# Mutating a minibinder against an alphaproteobacterial ester cyclase

The target is an ester cyclase from Alphaproteobacteria, possibly a single domain of it: MSAEAAKAVVRRFYTELFRDLALAEECISPDYVDHNNADAGHGPNVLRSHVAALLHTFPDFTIETEDILAEGDRVVTRVSGRGTHAGTWMQIEPTGSVIHVKGINIDRVSNWRIVEHWGEADTVGMLIQMGVAPFSGRAIGEPPTPW

The starting minibinder has 71 residues: MRSSLFSQFRLTPESKRVWLSFLKKAGFTEEYEEFARLLEEDDDDENMYRAFLAFLRKFRKRFGGFFFPPQ

Computed backbone of the complex, before any changes:
């Protein structure tokens, strides 16, 4: 499979996943492993469970692909996620806050489906924006409020 | 004396209580007990920062990546 074909699979996944989880199964291998959560087992149900929890917390969650690069069967995606905190998350009642989270994912593609996933995201920034971090004030590198 | 680098990351009595409430509600019992002990002993904020970093390593390992775990 070409690098361009692998990029197309991954781009489609991130742009359409949060609209239709059945479509996510078209892009995810039965052998799928999320290396960030190896104890969750394998296959599309691992991903479906995680996305369902995310969409419960942020019903309007979307992902923008800022950069997408590929070498061989591995696709690297720099992403920005955005959502409104409108569902209970880890016993934290909805705040109505708009959350912005940036991340980088690596996905390996085989037979037109994603088979492996590695990712890192700004967990500290997420905790700050959710209002649960143990410190107050502006974090280093946090952008000023646009307004 | 110069401004502390920590002036951008202030641990206040209120933010510490918010964090403890989160740890308890979210079921991080061991982390809750450690932070509660540090707060009760009026311990150095450096120990609080160190405990928070240890939590982050555990949290990211278990719940890392872009997607959050199920509730």
């Amino acid at each position: 499979m070409s690098a361009e074909a692998a990029k197309a699979v991954v781009r489609r996944f991130y742009t359409e996943l949060f609209r239709d989880l059945a479509l996510a199964e078209e892009c995810i291998s039965p052998d799928y492993v999320d290396h960030n959560n190896a104890d969750a087992g394998h296959g599309p149900n691992v991903l479906r469970s995680h996305v369902a929890a995310l969409l419960h917390t942020f019903p309007d969650f979307t992902i923008e692909t800022e950069d997408i690069l590929a070498e061989g069967d591995r696709v690297v995606t720099r992403v920005s996620g955005r959502g409104t905190h409108a569902g209970t998350w880890m016993q934290i009642e909805p705040t109505g806050s708009v959350i912005h989270v940036k991340g980088i994912n690596i996905d390996r593609v085989s037979n037109w489906r994603i088979v492996e996933h590695w990712g890192e995201a700004d967990t500290v920034g997420m905790l700050i924006q959710m209002g649960v971090a143990p410190f107050s004030g502006r974090a280093i590198g946090e952008p000023p409020t646009p307004w | 004396m110069r401004s502390s680098l920590f002036s951008q990351f202030r641990l206040t009595p209120e933010s510490k209580r918010v964090w403890l409430s989160f740890l308890k509600k979210a079921g991080f019992t061991e982390e809750y007990e450690e932070f509660a002990r540090l707060l009760e002993e009026d311990d150095d904020d450096e120990n609080m920062y160190r405990a928070f970093l240890a939590f982050l390593r555990k949290f990211r390992k278990r719940f890392g990546g872009f997607f959050f775990p199920p509730q």

The site is mostly hydrophobic. Binder helix 1 lies against two target loops, one carrying Trp89, Met90 and Ile92, the other running from Val132 to Phe135. Binder helix 3 meets the target helix spanning Thr123 to Leu127, and binder Arg60 forms a salt bridge with target Glu120. Both of the binder's terminal loops also reach the target.

All structures and effects here are computed predictions, and none has been confirmed by experiment. Mutations are always in the binder, and each candidate is made from and compared with the parent sequence, the best design up to that point.

## Phe9Leu/Arg62Asn

Phe9, in the N-terminal loop, rests on target Phe135, while Arg62 in helix 3 grazes target Asn36. The prediction is essentially unchanged, so the parent sequence stays. Leu9 keeps target Phe135 and adds Ile140, suggesting that this contact does not require an aromatic ring.

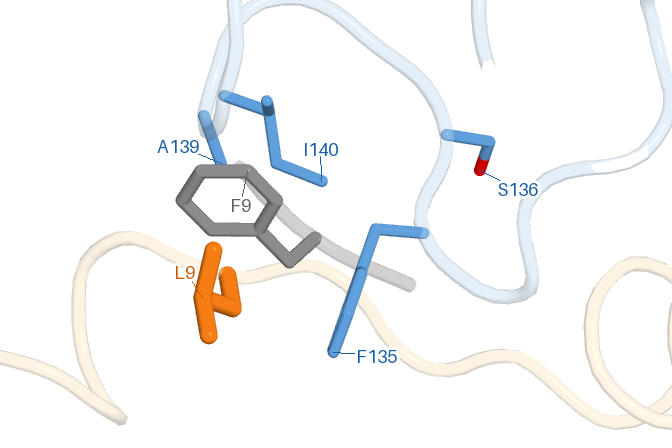
Phe9Leu near target Phe135 and Ile140, with the old side chain gray, the new one orange and target residues blue. Throughout, dashed lines are the polar contacts of just the one model drawn; a bond that most other predictions lack is treated as absent in the text.

## Phe9Tyr/Leu56Gln/Lys61Ala/Gly64Val

Phe9 touches target Phe135, and Leu56 in helix 3 touches target Val124; Lys61 and Gly64 only skim target Asn36. The set comes out neutral and is dropped. In a shifted pose, Gln56 hydrogen-bonds to target Thr123 and Val64 meets target Gly119 to Ala121, but binder Phe68 leaves target Leu54 and Phe58. These changes may cancel out.

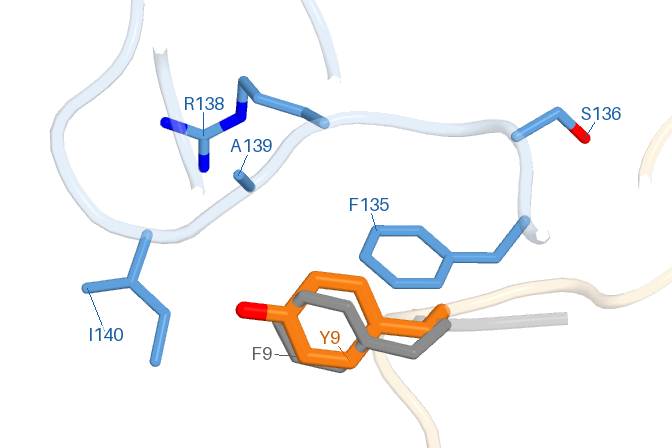
Phe9Tyr beside target Phe135, Ser136 and Ile140.

## Phe22Leu

Phe22 projects from helix 1 between target Trp89, Ile92 and Val132. The result is a large predicted loss. No reliable complex emerges, so there are no new contacts to read. Leucine is hydrophobic too, but probably lacks the reach and flat face needed to bridge the two target loops.

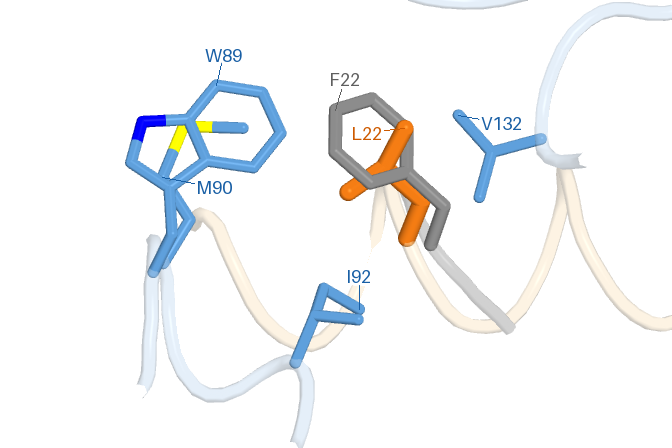
Phe22Leu among target Trp89, Met90, Ile92 and Val132.

## Trp19Phe/Lys25Gln

In helix 1, Trp19 covers target Val132, Ala133 and Pro134, and Lys25 brushes target Met90 to Ile92. A predicted gain makes this the new parent sequence. Phe19 retains target Ala133 and Pro134, while binder Phe59 picks up target Trp89 and binder Phe66 reaches target Tyr14. The smaller ring may let the binder settle better, though neither mutation is tested alone.

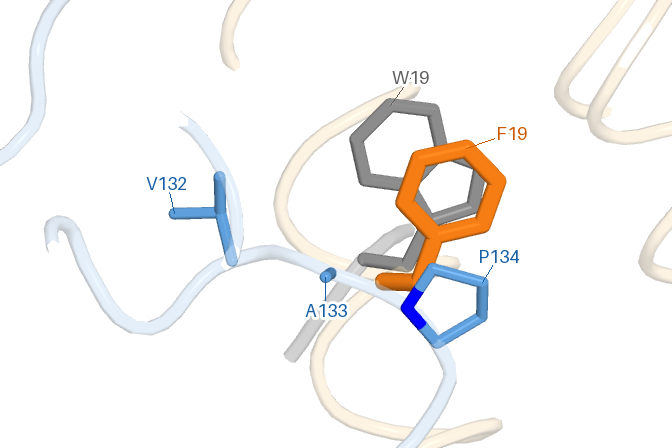
Trp19Phe against target Val132, Ala133 and Pro134.

## Phe68Tyr

Phe68, in the C-terminal tail, sits in a hydrophobic cluster that includes target Leu54, Phe58 and Met126. Adding a hydroxyl brings neither a predicted gain nor a loss. Tyr68 ends up only glancing off target Asn37, and binder Phe66 also loses contacts, so this tail arrangement seems to contribute little.

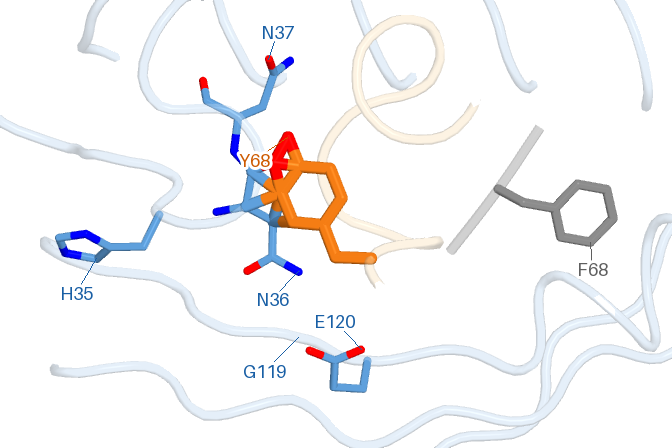
Phe68Tyr near target Asn36, Asn37 and Glu120, with the old binder overlaid on the new pose.

## Arg10Trp/Phe63Ala/Gly64Tyr/Pro70Ala

Arg10 shares a backbone hydrogen bond with target Ser136. Phe63 has no consistent partner, and Gly64 and Pro70 just reach target Asn36 and Ala53, respectively. Together the mutations give a predicted loss. Tyr64 hydrogen-bonds to target Asn105 and His117, but the binder moves, the Ser136 bond disappears and binder Leu11 leaves target Pro134. The new bonds apparently fail to repay that disruption.

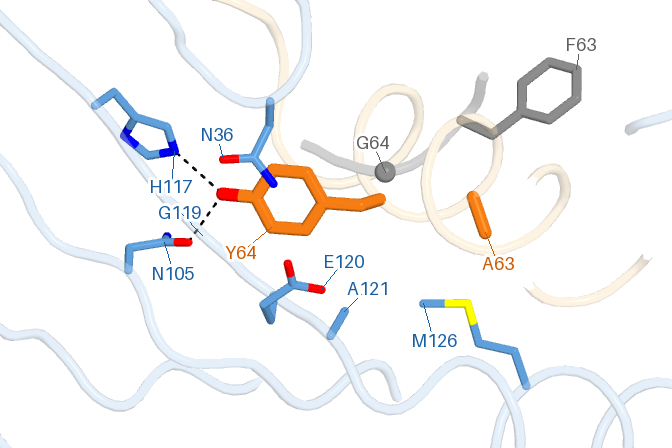
Gly64Tyr and Phe63Ala with target Asn36, Asn105, His117 and Met126.

## Phe9His

In the current parent sequence, Phe9 contacts target Val124, Ile128 and Phe135. Histidine makes no appreciable difference and is not kept. His9 holds only target Phe135, which binder Phe6 now joins, perhaps compensating for the more polar ring.

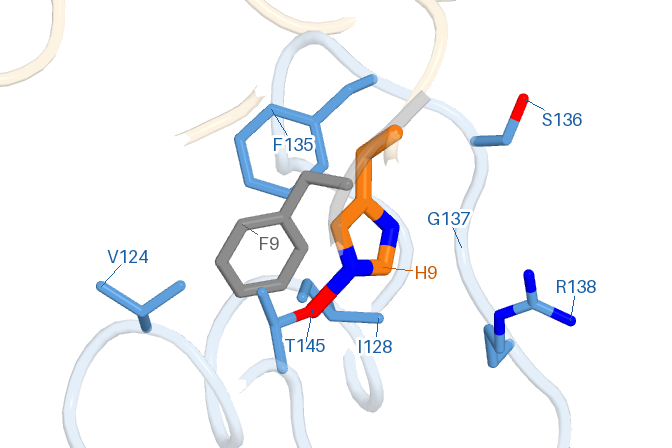
Phe9His near target Val124, Ile128 and Phe135.

## Gln8Leu/Phe19Trp/Gln25Lys/Leu39Val

Phe19 lies on target Ala133 and Pro134. Gln8 skirts target Gly137 and Arg138, Gln25 skirts target Gln91 and Ile92, and Leu39 in helix 2 has no lasting contact. This candidate shows a predicted loss, even though Trp19 regains target Val132. Undoing the earlier pair of mutations is a plausible cause, but positions 8 and 39 could contribute.

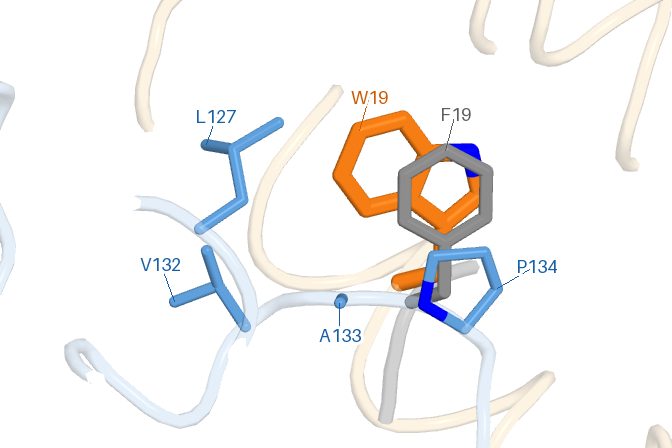
Phe19Trp beside target Leu127, Val132, Ala133 and Pro134.

## Ala26Ser/Phe59Tyr

Ala26 in helix 1 touches target Met90, and Phe59 in helix 3 nestles among target Trp89, Met90, Thr123, Met126 and Leu127. The prediction holds level, and the parent sequence stands. Ser26 keeps its partner and Tyr59 keeps all but Leu127, so there appears to be room for both hydroxyls.

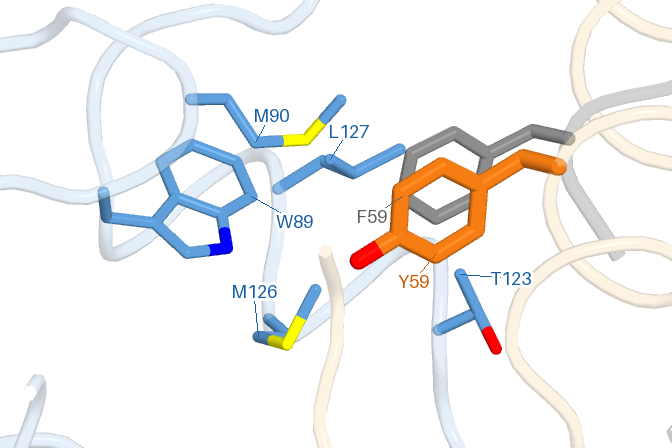
Phe59Tyr among target Trp89, Met90, Thr123, Met126 and Leu127.

## Phe52Tyr

Phe52 in helix 3 is surrounded by target Val124, Leu127, Pro134 and Phe135. Here the hydroxyl causes a large predicted loss. The binder shifts, and Tyr52 lets go of target Val124 and Leu127. This nonpolar pocket probably offers neither space nor a hydrogen-bond partner for a buried hydroxyl.

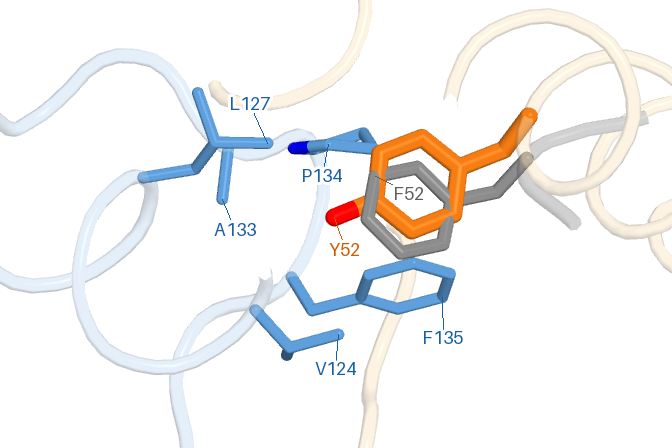
Phe52Tyr with target Val124, Leu127, Pro134 and Phe135.

## Gln8Arg/Gln25Lys/Phe63Tyr/Phe67Leu

Gln8 and Gln25 sit at the fringes of the target loops, Phe63 in helix 3 lacks a stable partner, and Phe67 in the tail contacts target Phe61, Val79, Gly81 and Val101. The outcome is a predicted gain, and all four mutations carry forward.

Lys25 now leans on target Gln91 and Tyr63 on target Met90, while Arg8 stays peripheral and Leu67 has no settled contact. Better coverage of the target's Met90 loop may outweigh the lost tail packing, but no single mutation can take the credit.

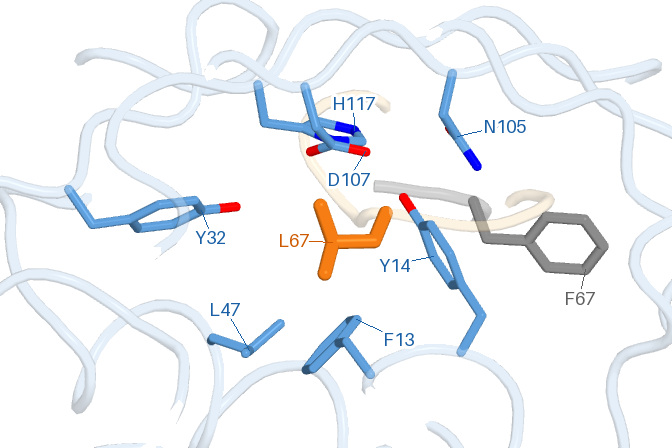
Phe67Leu with target Phe13, Tyr14, Tyr32, Leu47 and His117.

## Arg8Trp/Phe22Asn

Arg8 lightly contacts target Arg138 and Ala139, whereas Phe22 is wedged among target Trp89, Met90, Ile92 and Val132. A large predicted loss follows, and the binder cannot be placed with confidence. Given the Phe22Leu result, the small, polar Asn22 is the likelier culprit, although Trp8 is not cleared.

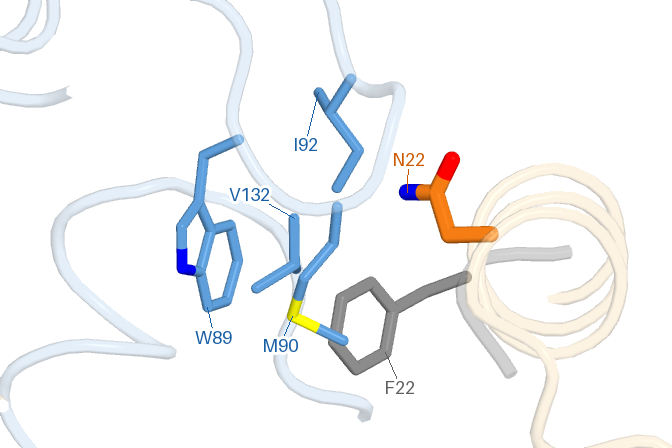
Phe22Asn among target Trp89, Met90, Ile92 and Val132.

## Lys16Met/Phe68Leu

Lys16 in helix 1 grazes target Pro134, and Phe68 now rests on target Phe61. The pair produces a large predicted loss. Met16 closes onto Pro134, but in the altered pose binder Val18 leaves target Val132 and binder Phe52 leaves target Val124 and Leu127. Loosening these central contacts probably does the damage, whichever mutation triggers it.

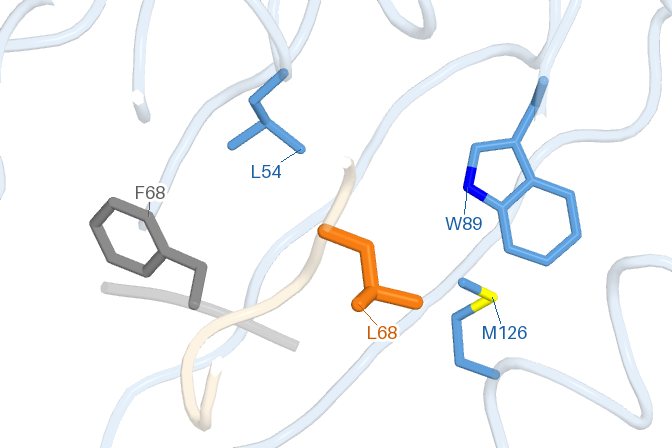
Phe68Leu near target Leu54, Trp89 and Met126, with the old binder overlaid on the new pose.

## Phe68Ser

This mutation removes the tail ring that touches target Phe61. The candidate roughly ties with the parent sequence and is set aside. The pose moves, Ser68 skims target His50, and binder Pro69 finds target Ala53. Losing the ring is therefore unlikely, by itself, to explain the preceding loss.

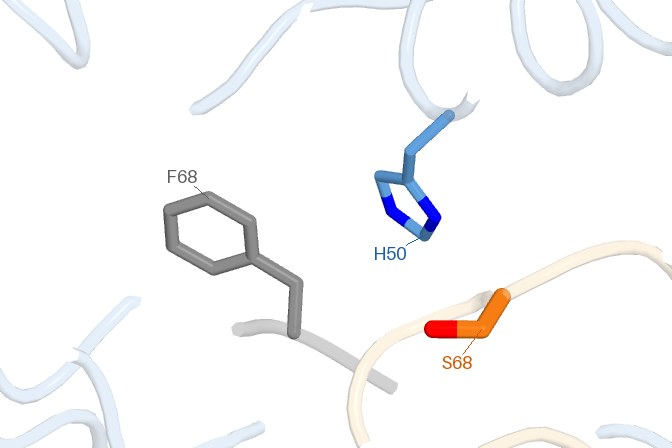
Phe68Ser beside target His50, with the old binder overlaid on the new pose.

## Phe19Tyr/Phe35Met

Phe19 covers target Ala133 and Pro134, and Phe35 in helix 2 only just reaches that proline. Changing both gives a predicted loss. Tyr19 keeps only Pro134, and Met35 makes no regular contact. The hydroxyl may suit this nonpolar spot poorly, or Phe35 may support the binder's own fold; the contacts do not settle it.

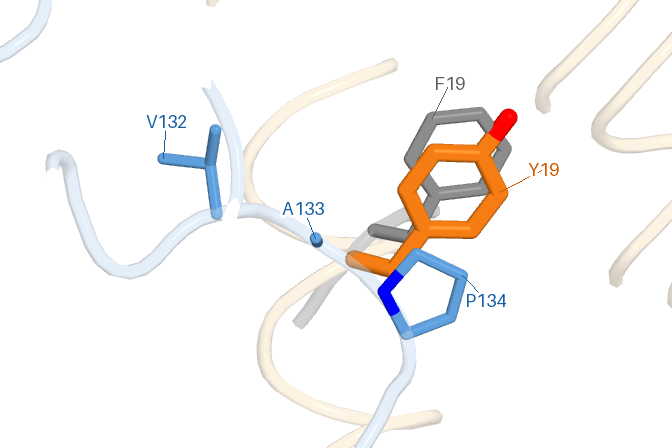
Phe19Tyr against target Val132, Ala133 and Pro134.

## Leu11Pro

Leu11, in the loop before helix 1, lies against target Pro134 and Phe135. Proline delivers a predicted gain and enters the parent sequence. Pro11 itself hardly contacts either residue, and binder Arg10 loses its backbone bond to target Ser136. However, binder Arg8 now hydrogen-bonds to the backbone of target Gly137 and forms a salt bridge with target Glu142. Proline restricts the backbone, which probably steers the loop toward these partners.

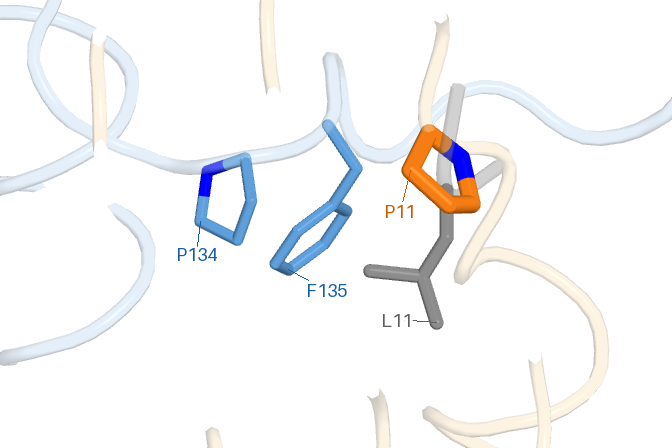
Leu11Pro beside target Pro134 and Phe135.

## Arg10Asn/Pro69Leu

Arg10 lies along target Ile140, and Pro69 in the tail touches target Met90. This combination registers a predicted loss. Leu69 reaches target Leu54 and Phe58, but the binder repositions, its Arg8 loses the new polar contacts, and its Ser15 no longer hydrogen-bonds to target Pro134. The extra tail packing seems a poor trade for those bonds.

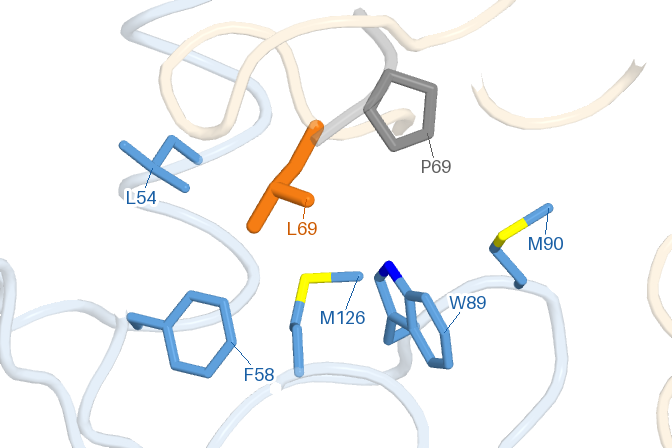
Pro69Leu with target Leu54, Phe58, Trp89 and Met90.

## Phe68Ser in the Pro11 background

Phe68 now sits against target Leu54, Phe58, Trp89 and Met126. Serine again leaves the prediction about even and is not adopted. Ser68 has no persistent partner and its tail neighbors shed contacts, which supports the idea that this packing is dispensable.

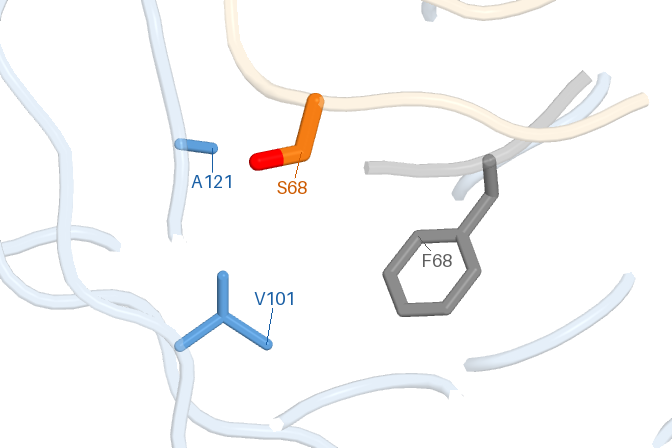
Phe68Ser near target Val101 and Ala121, with the old binder overlaid on the new pose.

## The resulting design and what the target wants

The best design is the Leu11Pro candidate: MRSSLFSRFRPTPESKRVFLSFLKKAGFTEEYEEFARLLEEDDDDENMYRAFLAFLRKFRKRYGGFLFPPQ

It differs from the start by Gln8Arg/Leu11Pro/Trp19Phe/Phe63Tyr/Phe67Leu, with position 25 back to lysine. Overall it shows a large predicted gain, and its interface is modeled with confidence.

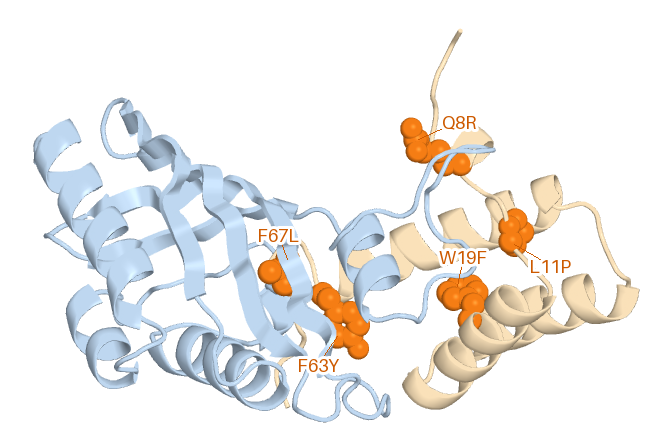
The final complex, with the target pale blue, the binder pale orange and side chains that differ from the start as orange spheres.

Above all, the predictions favor phenylalanine at binder positions 22 and 52. Phe22 bridges target Trp89, Met90, Ile92 and Val132, and Phe52 sits against target Pro134 and Phe135. Even conservative swaps, leucine at 22 or tyrosine at 52, bring large predicted losses. Phenylalanine also looks preferable at binder position 19, over target Pro134, though that evidence comes from combined mutations. Binder position 59 accepts phenylalanine or tyrosine against target Trp89 and Met126.

Around this hydrophobic center, the favored design has Pro11, with Arg8 reaching target Gly137 and Glu142. It also retains the bonds from binder Ser15 to target Pro134 and from binder Arg60 to target Glu120, neither tested directly. Binder position 9 tolerates leucine, tyrosine and histidine, and position 68 tolerates tyrosine and serine. The predictions argue against shrinking Phe22, adding polarity at Phe52, or gaining peripheral contacts at the expense of the hold on the target's Val132 to Glu142 loop.